The starting design is a nanobody modelled against a DUF1652 domain-containing protein from Pseudomonadaceae. All structures and binding effects here are computed rather than measured.

Target: MAKIRFLDAAALLYNYFQPLVVQVSLQSPTSMVVRLSEKESETSLEVRDIPCRTSLTPTEVFAIIEQIEARIRLDKPELFNRHCVNKARLP

Starting nanobody: QVQLQESGGGLVQAGGSLRLSCVASGRSIRYDINVWFRQAPGKERKFVAAIWEDSGDAAESVKGRFTISRDNAKNTVHLQMNSLKPEDTAVYYCHSIDISSGQFYWGKGTQVTVSS

The predicted pose of the binder on its target:
């Protein structure tokens, strides 16, 4: 499976979760913390223990996205509901 | 304007096969990440398979049964679904990601129903 460089995978995360602000920081050489927040609010969520490698397959990137979405639903559903309305509009 | 149109869904008995197609118009998808998602009633949308640079992969739950492919000449992505199970019942969505621009495109979905 072809791999995406880490920087391109991070950009995909940033774009996927807009308008939420996404910040990524290293937790260890192989893991990262992803923080999601709203520009106009103090509401935020940190998701720890996200795998971090120099390159990722698309499958791995979407597994990370699903992990983050599950945490939003559990801990800060208001972030997901606003995001869904703006991004996942179906006809 | 860009449109993705899925087809090939329907009703099939367990153990059967279906081939989904997603035809893109308005732009070429050959350099995109092309993805299939599915959403069962009352559940979250889940990743199924992705193809990029002519190399495809699938979620562990469907690996070995589902195969994604792309026909660049027809600007079309396919999902071959074999050994179907009732738990594969869902609306299947085509998704295309232009990494360079950050643009995302979604299809309208096609229903797959697998009866026992």
């Amino acid at each position: 499976m072809a791999k995406i460089r880490f920087l391109d995978a991070a950009a995909l995360l940033y774009n996927y979760f807009q308008p939420l602000v996404v910040q990524v920081s290293l937790q260890s050489p192989t893991s990262m913390v992803v923080r999601l927040s709203e520009k106009e609010s103090e509401t935020s969520l940190e998701v720890r223990d996200i795998p971090c490698r120099t390159s990722l397959t698309p499958t791995e990137v979407f597994a990370i996205i699903e992990q983050i979405e599950a945490r939003i639903r559990l801990d800060k559903p208001e972030l997901f509901n606003r995001h869904c309305v703006n991004k996942a509009r179906l006809p | 304007q860009v449109q993705l149109q899925e087809s090939g869904g329907g009703l099939v008995q367990a153990g059967g096969s279906l081939r989904l197609s997603c035809v893109a118009s308005g732009r070429s998808i050959r350099y995109d990440i092309n993805v299939w998602f599915r959403q069962a009633p009352g559940k979250e949308r889940k990743f199924v398979a992705a193809i990029w640079e002519d190399s495809g992969d699938a979620a562990e739950s469907v690996k070995g049964r589902f195969t994604i492919s792309r026909d660049n000449a027809k600007n079309t992505v396919h999902l071959q679904m074999n050994s179907l199970k009732p738990e594969d019942t869902a609306v299947y969505y085509c998704h295309s990601i232009d990494i360079s621009s950050g643009q995302f495109y979604w299809g309208k979905g096609t229903q797959v129903t697998v009866s026992s």

Residues are numbered sequentially along each chain, not by an antibody scheme. The binder's Val35, Phe37, Phe47 and Ile97 gather around target Phe62. In CDR2, Trp52 covers the target's N-terminal stretch and Pro58, while Asp57 hydrogen-bonds to target Thr59. CDR3 lies along the target helix bearing Asp8, Leu12, Asn15 and Tyr16. Each trial mutates the best binder so far, the parent sequence.

## Trial 1: two glycines

Does Gly56→Met/Gly102→Ser make the binder stick better? No, predicted binding stays roughly where it was. Met56 only grazes target Met1, as glycine does, and Ser102 settles against target Ala11 and Asn15 without evident benefit. The parent sequence stays.

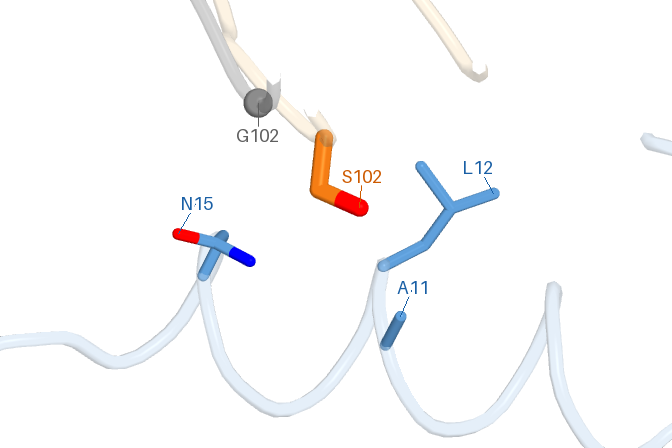
Gly102→Ser beside target Ala11, Leu12 and Asn15, with the old side chain gray, the new orange and the target's residues blue. These views use one predicted model apiece and draw its polar contacts as dashes; a bond that most other predictions lack is treated as absent in the text.

## Trial 2: CDR1 and Trp52

Will Ile33→Asp/Val35→Met/Trp52→Leu let the binder engage more strongly? No, far less strongly in the prediction, which finds no reliable pose. The parent's Ile33 touches target Ile4 and Pro58, nonpolar neighbours that probably suit a charged aspartate badly, though any of these mutations could be responsible.

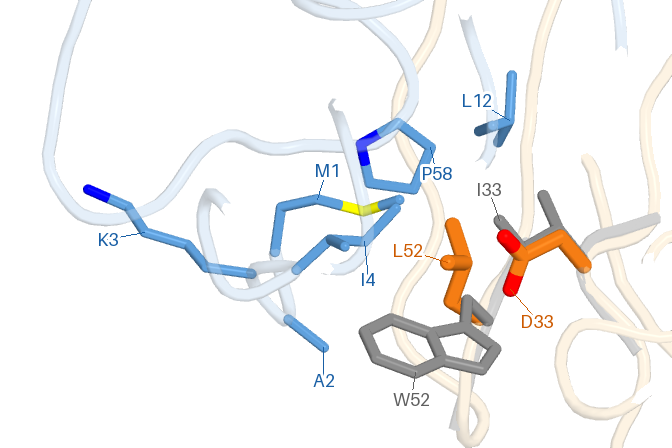
Trp52→Leu and Ile33→Asp, laid onto the earlier pose, near target Ala2, Lys3, Ile4 and Pro58.

## Trial 3: Val35 and CDR2

What follows from Val35→Met/Glu53→Gly/Ala58→Ser? Much weaker predicted engagement, again without a dependable pose. In the parent, Val35 rests on target Phe62, Glu53 meets target Ala2, and Ala58 skims target Thr59. Met35 recurs from trial 2, suggesting crowding at Phe62 without proving it.

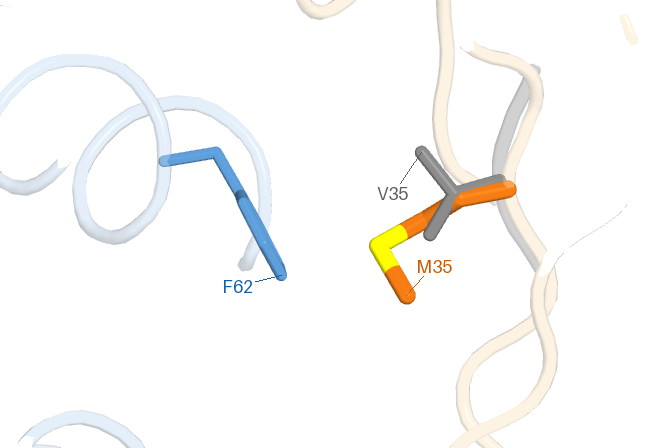
Val35→Met beside target Phe62.

## Trial 4: both ends of CDR3

What does Ile97→Val/Phe104→Met do to affinity? It raises predicted affinity, and both mutations carry forward. Val97 keeps target Leu12 but releases Phe62, which the binder's His95 now touches. Met104 retains target Asn15 and Tyr16 and adds Leu12. A flexible methionine may fit this helix better than a rigid ring, but the credit is shared.

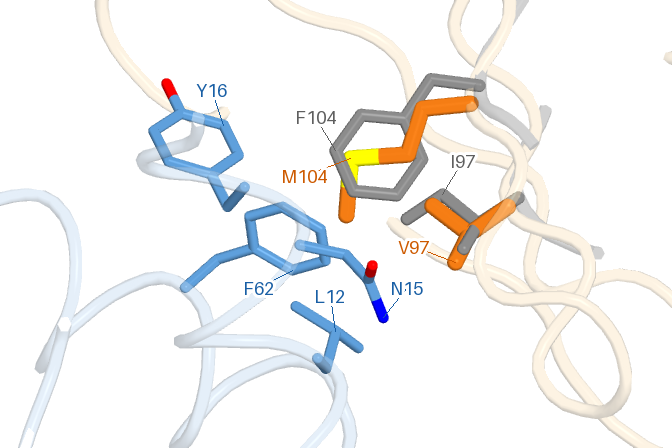
Phe104→Met and Ile97→Val against target Leu12, Asn15, Tyr16 and Phe62.

## Trial 5: Trp52 and Ile99

Does Trp52→Tyr/Ile99→Leu improve the binder's hold? Yes, modelled binding improves, making this the parent sequence. Tyr52 loses target Lys3, and Leu99 trades packing on target Asp8 for light touches on Ile4, Asp8 and Leu12. These contacts hardly explain the gain, although the binder's Arg45 leaving target Arg89 may ease charge repulsion.

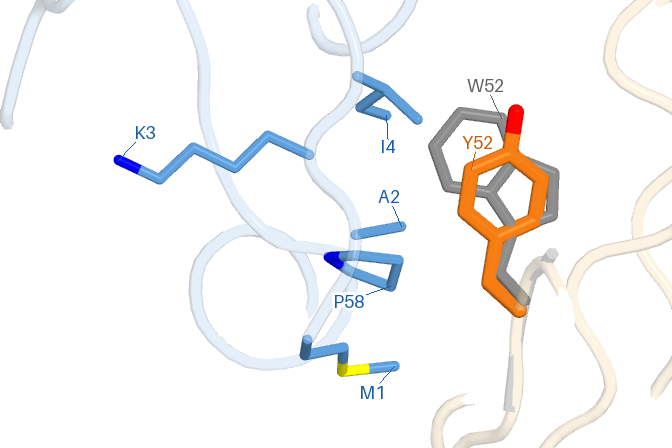
Trp52→Tyr near target Ala2, Lys3, Ile4 and Pro58.

## Trial 6: Tyr52 and Gly102

Will Tyr52→Trp/Gly102→Asn strengthen engagement? No, the binder is predicted to engage about as strongly, so the parent stays. Trp52 regains target Lys3. Asn102 keeps glycine's backbone hydrogen bond to target Asn15 and adds a bond to the target's Ala11 backbone. Such bonds may do little more than replace those made with water.

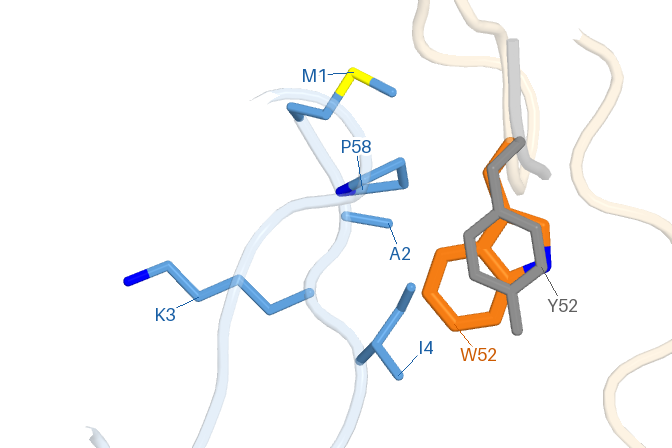
Tyr52→Trp near target Ala2, Lys3, Ile4 and Pro58.

## Trial 7: the middle of CDR3

What is the consequence of Leu99→Pro/Gly102→Met? Probably no change in predicted engagement, and neither is kept. Pro99 has no lasting hold on the target, while Met102 gives up the Asn15 bond and lies against target Asp8, Ala11 and Leu12. Its packing may offset what is lost.

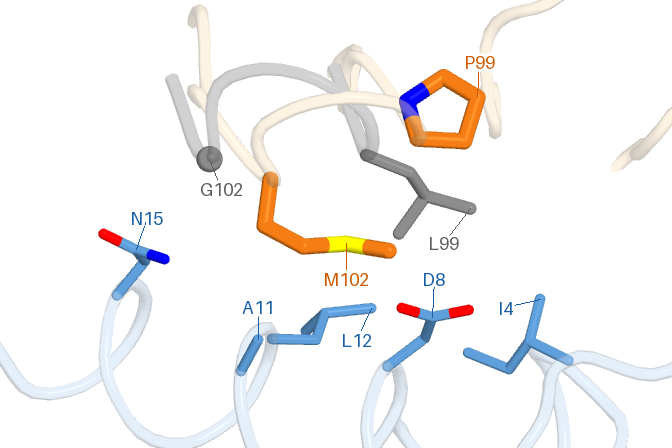
Gly102→Met and Leu99→Pro near target Asp8, Ala11, Leu12 and Asn15.

## Trial 8: a CDR1 pair

How does Ile33→Ala/Val35→Leu affect affinity? It lowers predicted affinity sharply, leaving no trustworthy pose. Alanine may be too short to replace Ile33 against target Pro58, and leucine too long to replace Val35 against target Phe62. This trial cannot separate the two.

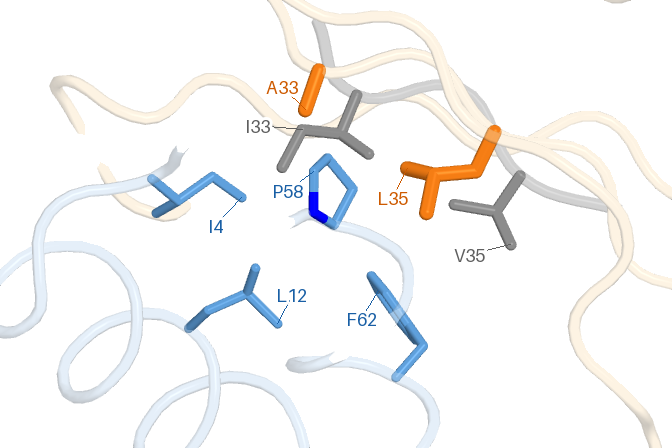
Ile33→Ala and Val35→Leu near target Ile4, Leu12, Pro58 and Phe62.

## Trial 9: Asp57 and Gly102

Does Asp57→Ser/Gly102→Asp make the binder stick better? No, computed binding barely moves, and the parent stays. Ser57 lets go of target Met1 but still hydrogen-bonds to Thr59, and Asp102 preserves the backbone bond to target Asn15. Position 57 apparently needs no charge in this pose.

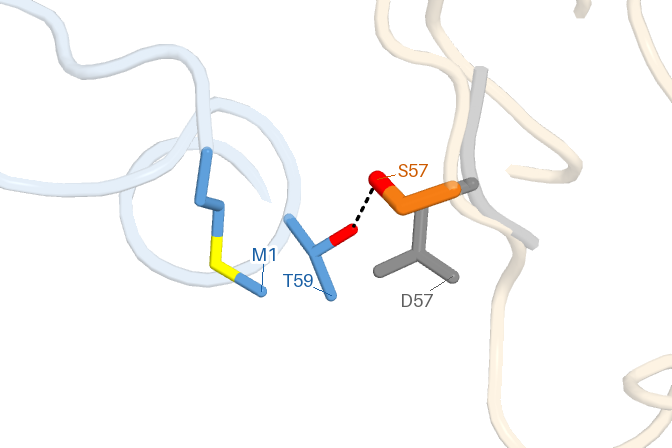
Asp57→Ser beside target Met1 and Thr59.

## Trial 10: CDR2 and Leu99

Will Ile51→Val/Asp57→Thr/Leu99→Phe give stronger engagement? No, it is predicted to be far weaker. Val51 loses a faint touch on target Met1, Thr57 keeps the Thr59 bond, and Phe99 presses on target Ile4, Asp8 and Leu12. Meanwhile the binder's Ile33 and Tyr52 both leave target Pro58, so the larger ring may be displacing more useful packing.

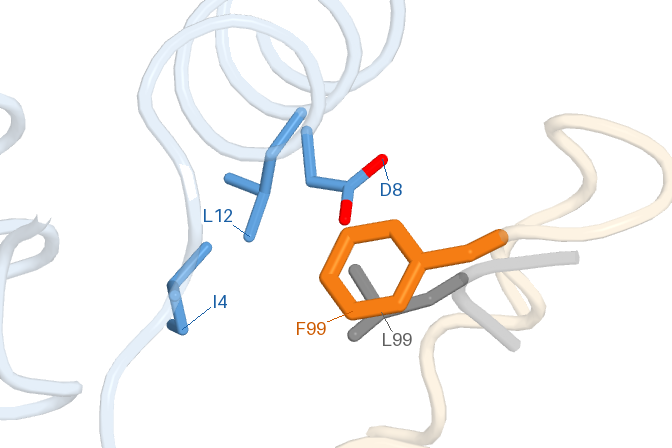
Leu99→Phe against target Ile4, Asp8 and Leu12.

## Trial 11: two new rings

What should we expect from Val35→Phe/Gly102→His? Weaker predicted engagement. Phe35 reaches target Pro58 as well as Phe62, and His102 adds a hydrogen bond to target Asp8. However, the binder's Phe47 and His95 lose Phe62, and its Asp57 loses the Thr59 bond. Bulk at position 35 plausibly pushes these neighbours away.

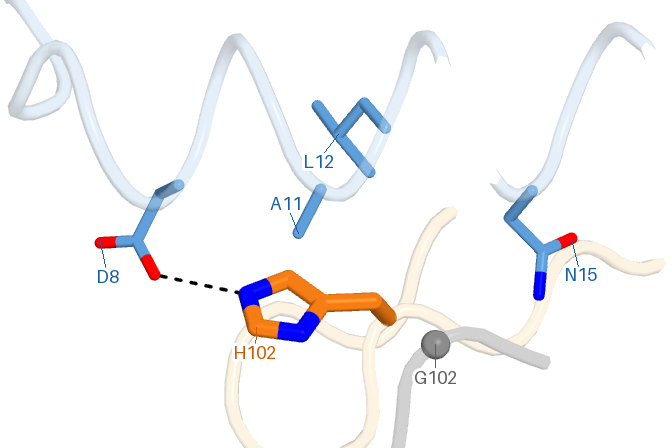
Gly102→His beside target Asp8, Ala11, Leu12 and Asn15.

## Trial 12: all three loops

What does Ile33→Phe/Tyr52→Trp/Gly102→Asn do to affinity? It raises predicted affinity, giving a new parent sequence. Where Ile33 touches only target Pro58, Phe33 spans Ile4, Leu12, Pro58 and Phe62. The pose shifts: Trp52 now lies on target Ile4 and Asp8, Asn102 hydrogen-bonds to target Asn15, and the binder's Phe47 and Ala50 reach Pro58. The other two mutations make no difference together in trial 6, which points to Phe33 filling a hydrophobic hollow.

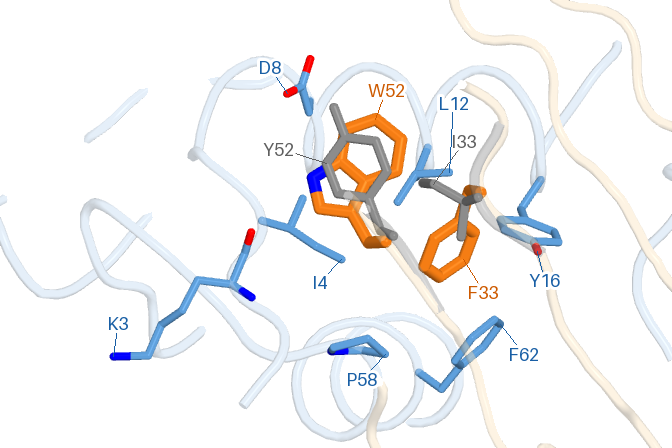
Tyr52→Trp and Ile33→Phe, with the old binder laid onto the new pose, among target Ile4, Asp8, Leu12, Pro58 and Phe62.

## Trial 13: small CDR2 residues

Does Ala50→Ser/Ser55→Gly tighten binding? No, predicted binding is much worse. Ser50 still meets target Pro58, but brings a hydroxyl to a nonpolar ring. Gly55 scarcely reaches target Ala2, the binder's Gly56 loses its backbone bond to Ala2, and its Trp52 leaves target Asp8. A looser loop may be the cause.

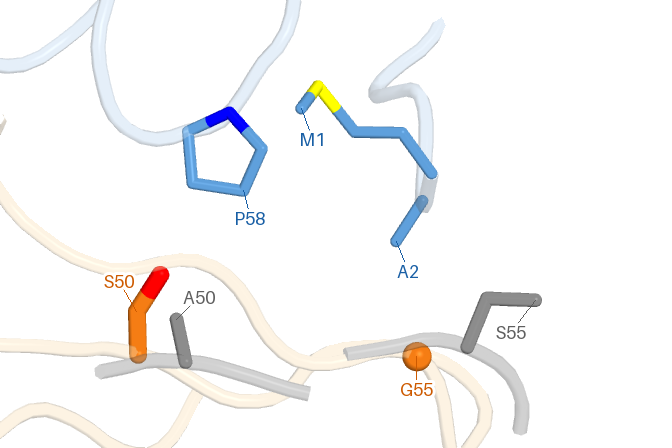
Ser55→Gly and Ala50→Ser near target Met1, Ala2 and Pro58.

## Trial 14: Ser55 and Asp57

Will Ser55→Ile/Asp57→Glu let the binder engage more strongly? No, less strongly in the model. Ile55 adds target Met1, and Glu57 keeps a bond to target Thr59 but loses the one to its backbone. The binder's Gly56 and Ala58 also lose their backbone bonds to target Ala2 and Thr59. Larger side chains seem to disturb this close fit.

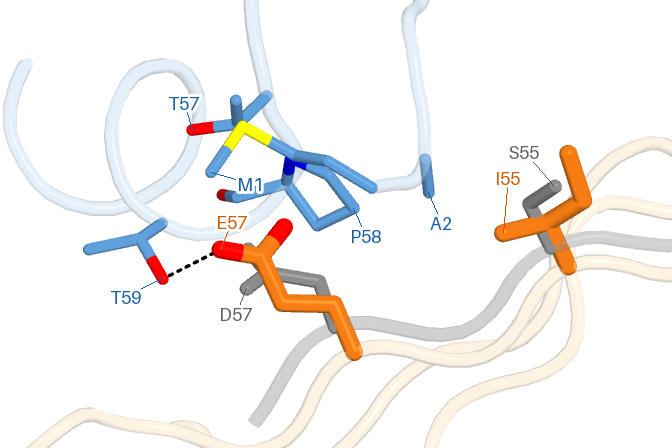
Asp57→Glu and Ser55→Ile beside target Met1, Ala2, Pro58 and Thr59.

## Trial 15: Phe33 and Met104

What follows from Phe33→Leu/Met104→Gln? Weaker computed engagement, with a shifted pose. Leu33 retains target Leu12 and Pro58 but misses Ile4 and Phe62, while the more polar Gln104 holds target Asn15 and loses Tyr16. Both give up hydrophobic contact, so either could contribute.

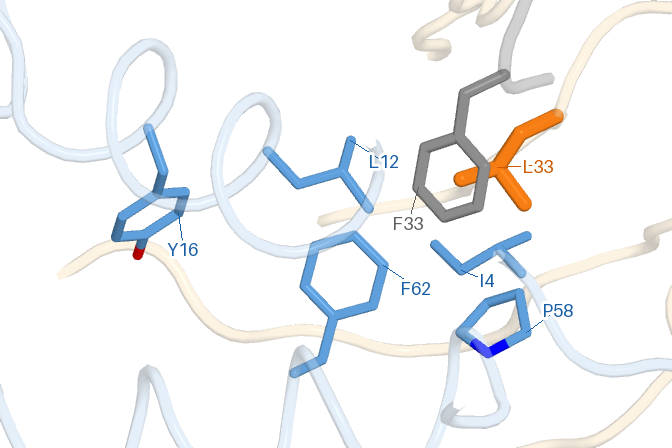
Phe33→Leu among target Ile4, Leu12, Pro58 and Phe62.

## Trial 16: Ala59 and Leu99

How does Ala59→Gln/Leu99→His affect affinity? It lowers predicted affinity greatly. Gln59 merely brushes target Thr59 and Glu66. In the parent's pose, Leu99 nestles against target Asp8, Ala11 and Leu12, whereas His99 keeps only Asp8. Losing that nonpolar packing is the likelier cause, though it is not tested alone.

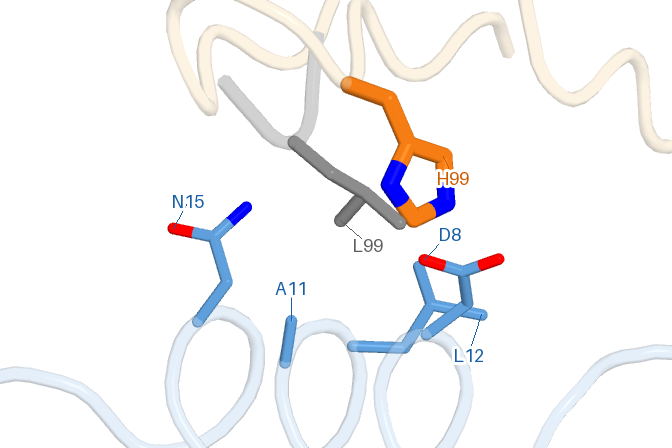
Leu99→His near target Asp8, Ala11, Leu12 and Asn15.

## Trial 17: Phe33 and Gly56

Does Phe33→Val/Gly56→Trp make the binder stick better? No, predicted binding is far worse, and the pose moves. Val33 keeps only target Pro58, presumably leaving the hollow underfilled. Trp56 forfeits glycine's backbone bond to target Ala2 and just grazes Met1.

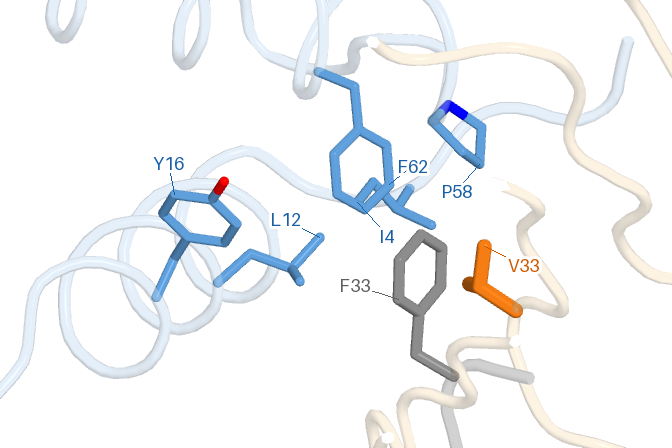
Phe33→Val among target Ile4, Leu12, Pro58 and Phe62.

## What the target wants

The best design comes from trial 12 and is predicted to bind far better than the start, with a confidently modelled interface. It carries Ile33→Phe/Ile97→Val/Ile99→Leu/Gly102→Asn/Phe104→Met, with Trp52 restored.

Final nanobody: QVQLQESGGGLVQAGGSLRLSCVASGRSIRYDFNVWFRQAPGKERKFVAAIWEDSGDAAESVKGRFTISRDNAKNTVHLQMNSLKPEDTAVYYCHSVDLSSNQMYWGKGTQVTVSS

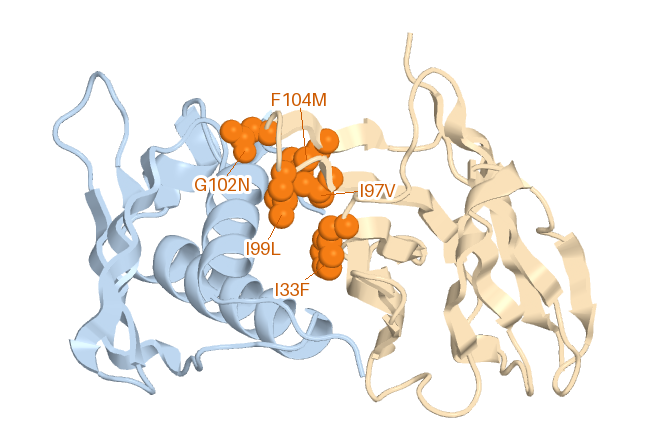
The final complex, with the target pale blue, the binder pale orange and side chains that differ from the start as orange spheres.

The predictions favor an aromatic ring at binder position 33, bridging target Ile4, Leu12, Pro58 and Phe62, with compact Val35 and framework Phe37 and Phe47 completing the cover of Phe62. Along the target helix from Asp8 to Tyr16, they favor medium-sized nonpolar side chains: Val97, Leu99 and Met104. Position 102 tolerates varied chemistry.

In CDR2, they favor Trp52 or a similar aromatic against target Ile4, and small Ala50, Ser55, Gly56 and Asp57, which together hold target Ala2, Pro58 and Thr59. They disfavor designs that shrink position 33, enlarge position 35, put phenylalanine or histidine at 99, or break CDR2's backbone hydrogen bonds, although each warning rests on mutations made in combination.